The target is a VWFA domain-containing protein from Acidobacteriota, and the binder is an 80-residue minibinder. The site poses a mixed problem. One part is an exposed β-strand whose backbone wants hydrogen-bonding partners. Beside it lie greasy patches that want apolar cover, and scattered among them are charges, both basic and acidic, that want an opposite charge or at least no like one. A good binder must satisfy all three at once.

Target sequence: MKASLTTGRFFGLRRQVLRATQQTNGKHLEAIFFGLFCIEVSNQIREGFGGKTMFHRRLISSAAALTLAFAATAATFAASPANRSATDKSNLSRSAHVLEPLNLAVLIQDDLTSQVSNEIGVIGDFIRSLPNGSRVMVGYITTGTLQVRQPFTSDLNKAARSLRIPRSSTSASPFNPYVEVIEALRSFDGNSSGKNAVLLISDGLDTSRGFDITSSAHTLDLERAIKRANERNVAVYTFYAPSVGLTSRSRLAASYGQNSLNRLANDTGGKAFFQGTSGFVTFDSYFEQLKQTLNEQYARAS

Starting binder sequence: MEEFVLVHVTFELKGKTLNFNFLILADLEEFLEQMEEFKKAFLEFKKQFSPEEQEELERAYGKYVDALFRIFRGVVERNQ

This is the structural model for those sequences.
């Protein structure tokens, strides 16, 4: 397999770049890139060979590579199927929505890889898709604390808008996500109707009690989180994603974190979702399965 | 004057190619829209390969996503 990423830095008036983007209105991006490339090459020729000549030659070379790639991109865009939209609607209409209102705490570990940042829109779509009567809080597990971005609200659009991309930095690493789960469980006041649930998006790794990730000392706060969730009748659902730290560099650490999340989910009546230890993250299928799981549990209880 | 970054990413496996272009401005909504289109194109592209080949592609995709968000954060920072 060959894989490459090429970049070019450019400067221009925001209005000119945005106008070109708006004028394409569903046209191929290659026309925009070709226009910007021609402008950059013209400017390089006019400026001549000053003290920055070596940098300008790199930019020209990078822009030339992008021009060749634009031709290939045009073929890729032409292959996009319009029929995909039509067939997707039939599946969504059968299992598109959670049937029973939820009191849902969405908890996102703040040092997860940028692939989670790419899924913020899908998380927001799920929040907005919950039935009337649902209440959602949004919190981030960061640097030894729970940052509550949105306390419980029935305004699902407001809850979805409170989502932000994770910091995806080791400076945001919580050494113990389960303490912050316990903190979030305090927000379930017991007076609300409907099912109580947590959606935890985390690598599940607790290193607060030493460096041996297999040590039984690391299960103490996990066990406390399970106990507290059960006391408050809260089912915990977990989406695994690696952090920028150890779970991105060690399959053993990833496996241990996934096992801890699986235990939390199973022992609270929820479900754990993950796709092996490769670090690949997409949440679309997790949300489809989560909706099915919640609706099946509702049907069994009815 | 405002900085923007053009990014081109490619995947090539068994003679099949996916190419994708990004226009990265200091605009989170516009960037996330491009990232969603990239994700959809990648998911469709990988379907034509074996599970083991899909894992190889997924590792490259993850590195591209990490790089793209790093570039975006840099564009935002430098345009403030």

Structures and binding effects here are all computed estimates; no experiment has tested them.

In the starting model, the binder's first strand (residues 2–13) pairs with target strand K2–G12, backbone to backbone. Binder helix 1 lies near the target's acidic E119 and D284, and near F280. Helix 2 runs past M1, A3–L5, S114–N118 and I165. This starting binder is the first template.

## Design 1: R59E/Y64F

Both edits are in binder helix 2. R59 sits close to target R251, a like charge. Y64 packs against target A3, S4 and L5, and its side chain hydrogen-bonds to the backbone of S4.

R59E/Y64F is predicted to be binding-neutral, so the template stays.

E59 makes no steady contact. F64 keeps the packing on A3, S4 and L5 but loses the hydrogen bond, since phenylalanine has no hydroxyl. The retained aromatic packing may be enough here, though a small benefit from R59E could be hiding a small cost.

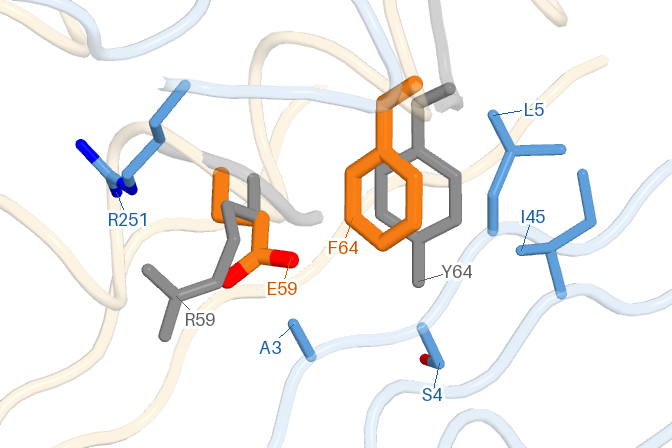
Close-up of Y64F and R59E, with the old side chains gray, the new ones orange and target residues A3, S4, L5, I45 and R251 blue. Here and below, any dashes link polar atoms that lie close in one sampled model; the discussion ignores those that don't recur across predictions.

## Design 2: K39E/R78K

K39, in helix 1, forms salt bridges with target E119 and D284. R78, near the end of helix 2, packs on target R9 despite the like charge.

It is K39E/R78K that is being evaluated, and the resulting binder is expected to be a far looser binder of the target than the template, which is kept.

The modeling does not settle on a reliable arrangement, so there are no new contacts to read. A plausible reason is that K39E sets a negative charge against two acids. R78K keeps its positive charge and looks the milder edit, but the pair was not separated.

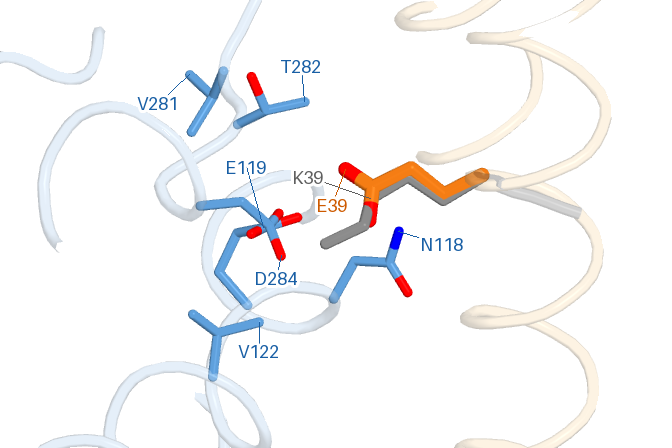
Close-up of K39E, laid onto the template's pose, with target residues N118, E119, V122, V281, T282 and D284.

## Design 3: H8F/N21R

H8 is in the binder's first strand, where its backbone pairs with that of target T6. N21, in strand 2, only grazes target F33 and F70.

H8F/N21R, compared with the template, is predicted to preserve affinity for the target. The template does not change.

F8 keeps the backbone pairing and adds packing on target A69, while R21 lightly touches target T21. Backbone pairing does not need a particular side chain, which probably explains the tolerance at position 8.

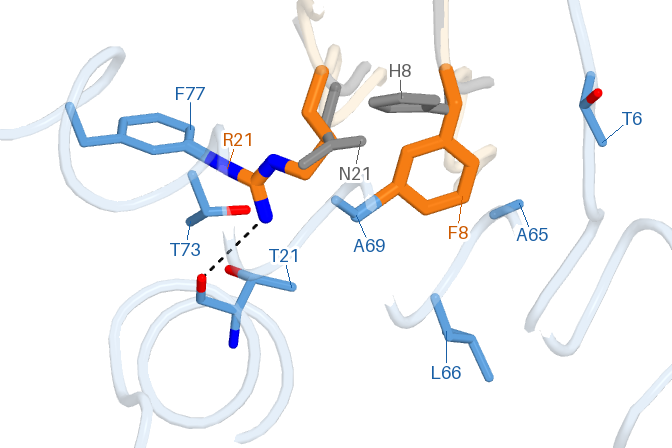
Close-up of H8F and N21R, with target residues T6, T21, A65, L66, A69, T73 and F77.

## Design 4: E3Q/K40I

E3, in the first strand, forms a salt bridge with target R9 and packs on target F11. K40, in helix 1, has no steady contact.

In our computational screen, E3Q/K40I is predicted to weaken binding severely, and the template is retained.

Q3 still packs on F11 but has lost the salt bridge; I40 touches nothing steadily. The whole pose shifts: binder F4 and L23 both leave target V17, F4 moves onto L13, and binder E30 picks up a salt bridge with target R19. Glutamine is neutral and cannot pair with R9's charge, a likely part of the loss, though K40I may contribute.

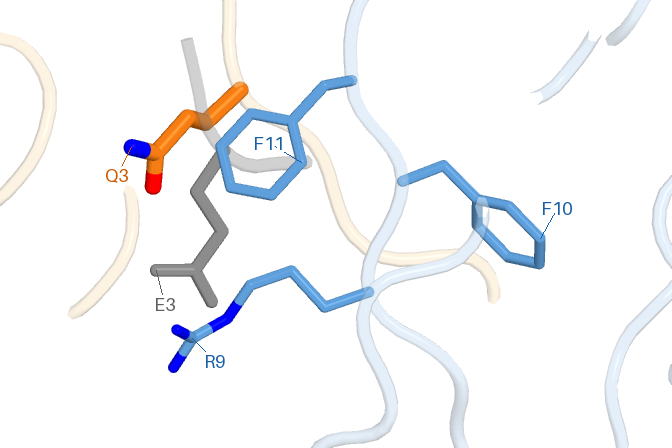
Close-up of E3Q, with target residues R9, F10 and F11.

## Design 5: N21T/L23M

Both edits are in binder strand 2. N21 grazes target F33 and F70, and L23 packs on target V17.

If N21T/L23M were made, binding of this binder to the target would probably be untouched. The template carries on as before.

T21 of the binder now brushes target T73, and M23 still packs on V17. Leucine and methionine are both apolar and similar in size, so the exchange likely costs little.

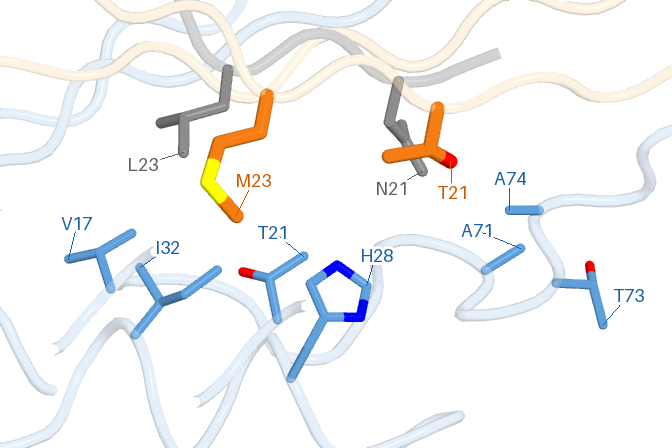
Close-up of L23M and N21T, with target residues V17, T21, H28, I32, A71, T73 and A74.

## Design 6: L43K/D66A

L43, in helix 1, packs on target F280. D66, in helix 2, lies lightly against target T113, S114 and Q115.

L43K/D66A is predicted to be a loss for binding, and a large one, so the template holds.

Again the model gives no dependable placement for the new side chains. Lysine puts a charge where an apolar side chain had met an aromatic ring, a probable source of trouble. The share owed to D66A is unknown.

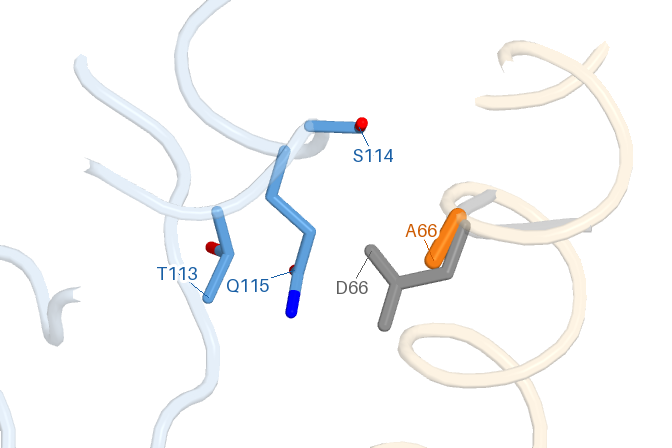
Close-up of D66A, laid onto the template's pose, with target residues T113, S114 and Q115.

## Design 7: E2D/Y64F

E2 opens the first strand: its backbone pairs with target G12, and its side chain packs on and salt-bridges target R14. Y64 is as described in Design 1.

It is E2D/Y64F that is being evaluated, and the resulting binder is predicted to be as tight a binder of the target as the template, which stays in place.

D2 keeps the backbone pairing but no longer engages R14. F64 again packs on A3, S4 and L5 without the hydrogen bond. Elsewhere, binder F11 gains packing on A3 and E55 on S278. Binder D27 still forms its own salt bridge with R14, which may cushion the change at position 2.

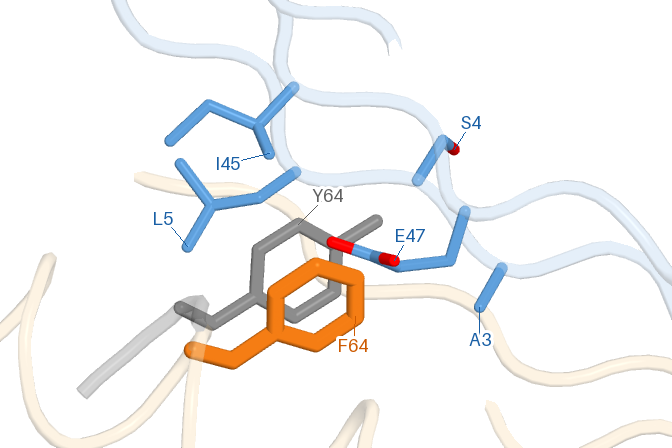
Close-up of Y64F, with target residues A3, S4, L5, I45 and E47.

## Design 8: E36R/Y64I

E36, in helix 1, sits near target D284, acid beside acid. Y64 is the same tyrosine, packed on A3, S4 and L5 and bonded to the backbone of S4.

E36R/Y64I, compared with the template, is predicted to maintain affinity for the target. The template is unchanged.

R36 lightly touches N118 and G121. I64 only skims A3, S4 and L5, while binder F11 now packs on A3 and L68 on L5. Removing the acid–acid clash and gaining these neighbors may offset the weaker contact at 64, but the two edits cannot be told apart.

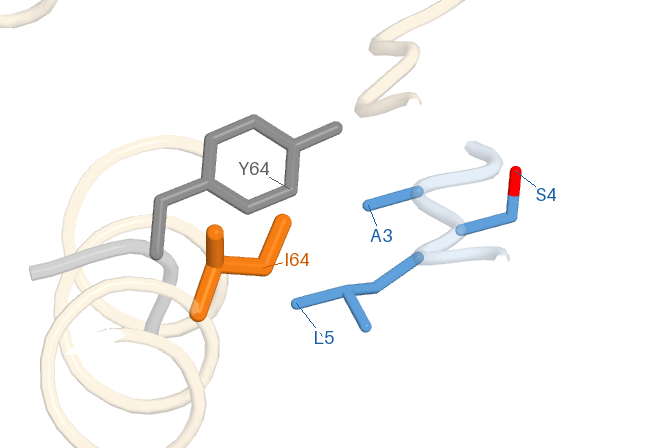
Close-up of Y64I, with target residues A3, S4 and L5.

## Design 9: L25T/K39L

L25, in a loop, grazes target L18. K39 holds its salt bridges with target E119 and D284.

In our computational screen, L25T/K39L is predicted to weaken binding drastically, and the template remains.

No trustworthy pose emerges. Leucine carries no charge to answer the two acids, so losing the salt bridges is a reasonable suspect, with L25T as a possible accomplice.

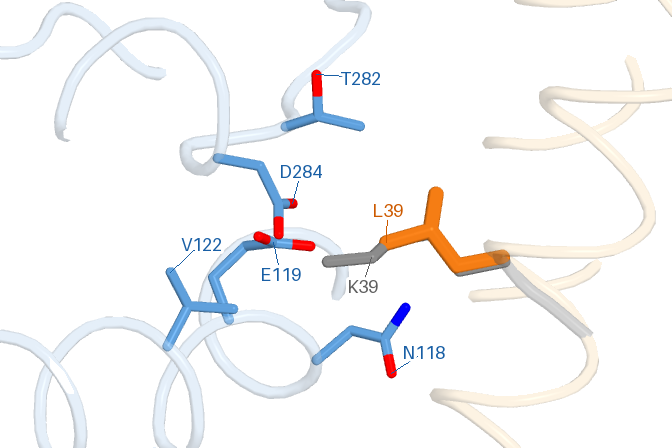
Close-up of K39L, laid onto the template's pose, with target residues N118, E119, V122, T282 and D284.

## Design 10: M1V/E58R

Binder M1 packs on target G12 and L13. E58, in helix 2, packs on target F280.

If M1V/E58R were made, binding of this binder to the target would probably be badly compromised. The template is not replaced.

Yet V1 still packs on G12 and L13, and R58 still packs on F280. The contacts do not explain this result, and it is best left as an open question.

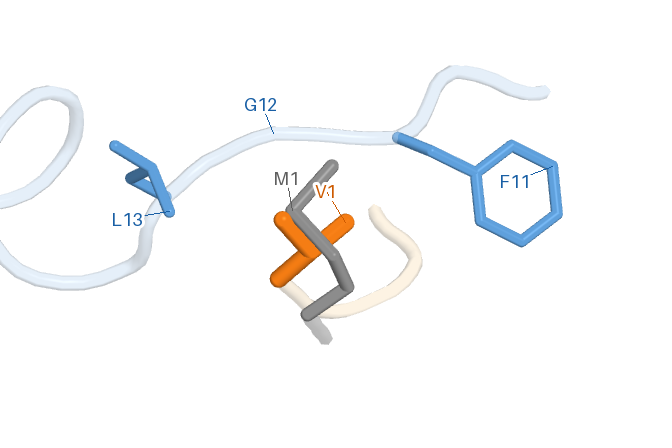
Close-up of M1V, with target residues F11, G12 and L13.

## Design 11: F22I/E30L

F22, in strand 2, and E30, in helix 1, both lack steady target contacts.

F22I/E30L is predicted to be a gain for binding, and it becomes the new template.

I22 still touches nothing steadily, while L30 grazes target L18. Binder V5 gains packing on T7, F11 on A3 and E55 on S278; T10 loses a side-chain hydrogen bond to the backbone of S4, and M35 loses N118. An apolar side chain suits L18 better than a charged one, which may help, but the contact is slight and F22I is not ruled out as the source.

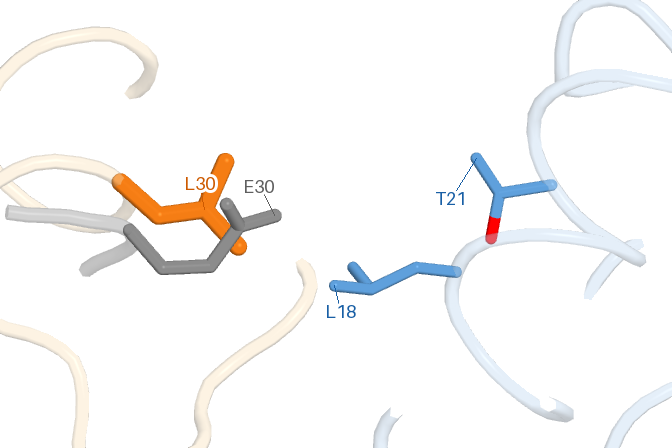
Close-up of E30L, with target residues L18 and T21.

## Design 12: F11I/G62I

In the new template, binder F11 packs on target A3. G62, in helix 2, barely meets target Q115.

It is F11I/G62I that is being evaluated, and the resulting binder is predicted to be a tighter binder of the target than the template. It takes over as template.

I11 packs on target M1 instead, and I62 packs on Q115, G279 and F280. Binder M35 and V65 also pack on N118, though L43 gives up F280. Glycine has no side chain to offer, so the new apolar contact at 62 is a likely contributor; F11I may share in it.

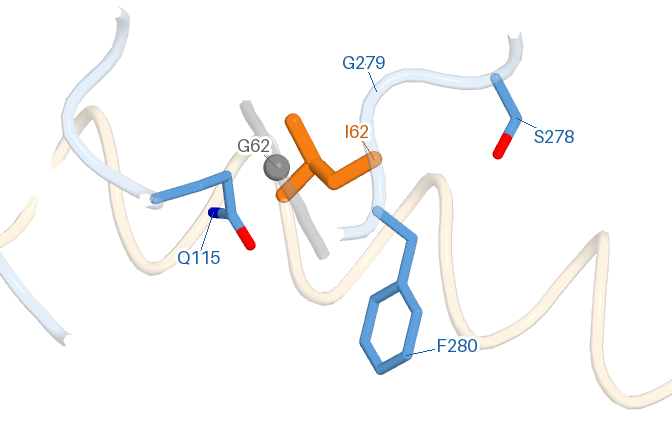
Close-up of G62I, with target residues Q115, S278, G279 and F280.

## Design 13: L28M/R73A

L28, in helix 1, skims target I165. R73, in helix 2, packs on I165, and its side chain hydrogen-bonds to the backbone of P166.

L28M/R73A, compared with the template, is predicted to reduce affinity for the target. The template survives.

M28 now packs on I165, but A73 makes no steady contact. Alanine's small side chain cannot hydrogen-bond, so the loss of R73's contacts probably outweighs what M28 gains.

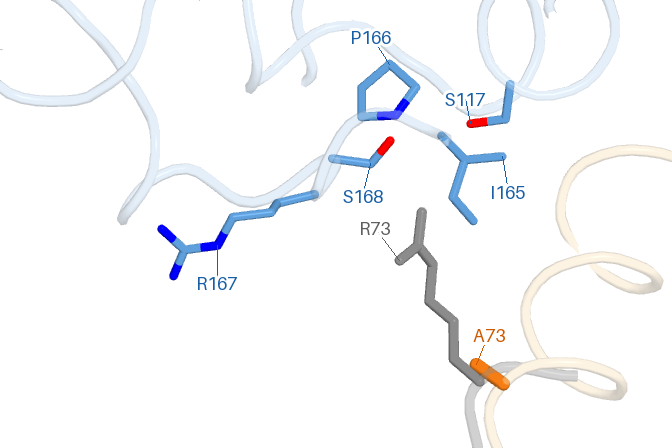
Close-up of R73A, with target residues S117, I165, P166, R167 and S168.

## Design 14: L57F/I62L

Both edits are in helix 2. L57 packs on target M1, and I62 packs on Q115, G279 and F280.

In our computational screen, L57F/I62L is predicted to weaken binding greatly, and the template stands.

F57 only skims M1, and L62 keeps Q115 and F280 but drops G279. Binder L43 regains F280, without rescuing the design. The bulkier phenylalanine may fit poorly against M1, but the edits were made together.

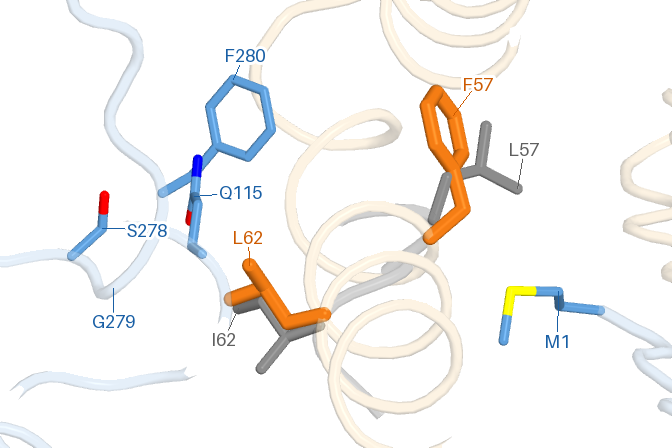
Close-up of I62L and L57F, with target residues M1, Q115, S278, G279 and F280.

## The best design

The best predicted binder is the one from Design 12, carrying F22I/E30L/F11I/G62I. It is predicted to bind far better than the starting binder.

Final binder sequence: MEEFVLVHVTIELKGKTLNFNILILADLELFLEQMEEFKKAFLEFKKQFSPEEQEELERAYIKYVDALFRIFRGVVERNQ

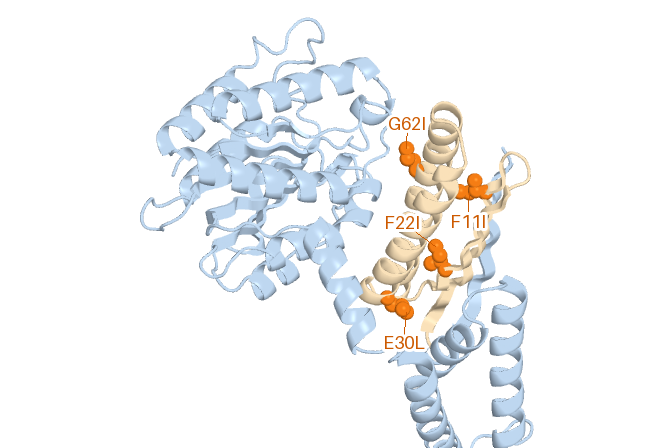
The whole final complex, with the target pale blue, the binder pale orange, and the side chains that differ from the start shown as orange spheres.

## What this target wants from a binder

The predictions favor a binder strand paired with target K2–G12 through its backbone. Side chains there can vary where they do little else, as at position 8, but E3 appears worth keeping for its salt bridge with R9. Position 2 is more forgiving: aspartate is tolerated.

In helix 1, the predictions favor a positive charge at position 39, facing E119 and D284. Both an acid and an apolar residue there came with large predicted losses, though each had a companion edit. Position 43 seems to want an apolar side chain near F280, and lysine looks risky.

In helix 2, the predictions favor isoleucine at 62 over glycine, leucine at 57 against M1, and arginine at 73 for I165 and P166. Position 64 accepts tyrosine, phenylalanine or isoleucine in the combinations tried. M1 and E58 are best left alone together, for reasons the contacts do not show.

What to avoid, then, is acid facing acid at 39, charge buried against F280 at 43, and trimming away a side chain that both packs and hydrogen-bonds. Because every design carried two edits, these remain leads to test one at a time.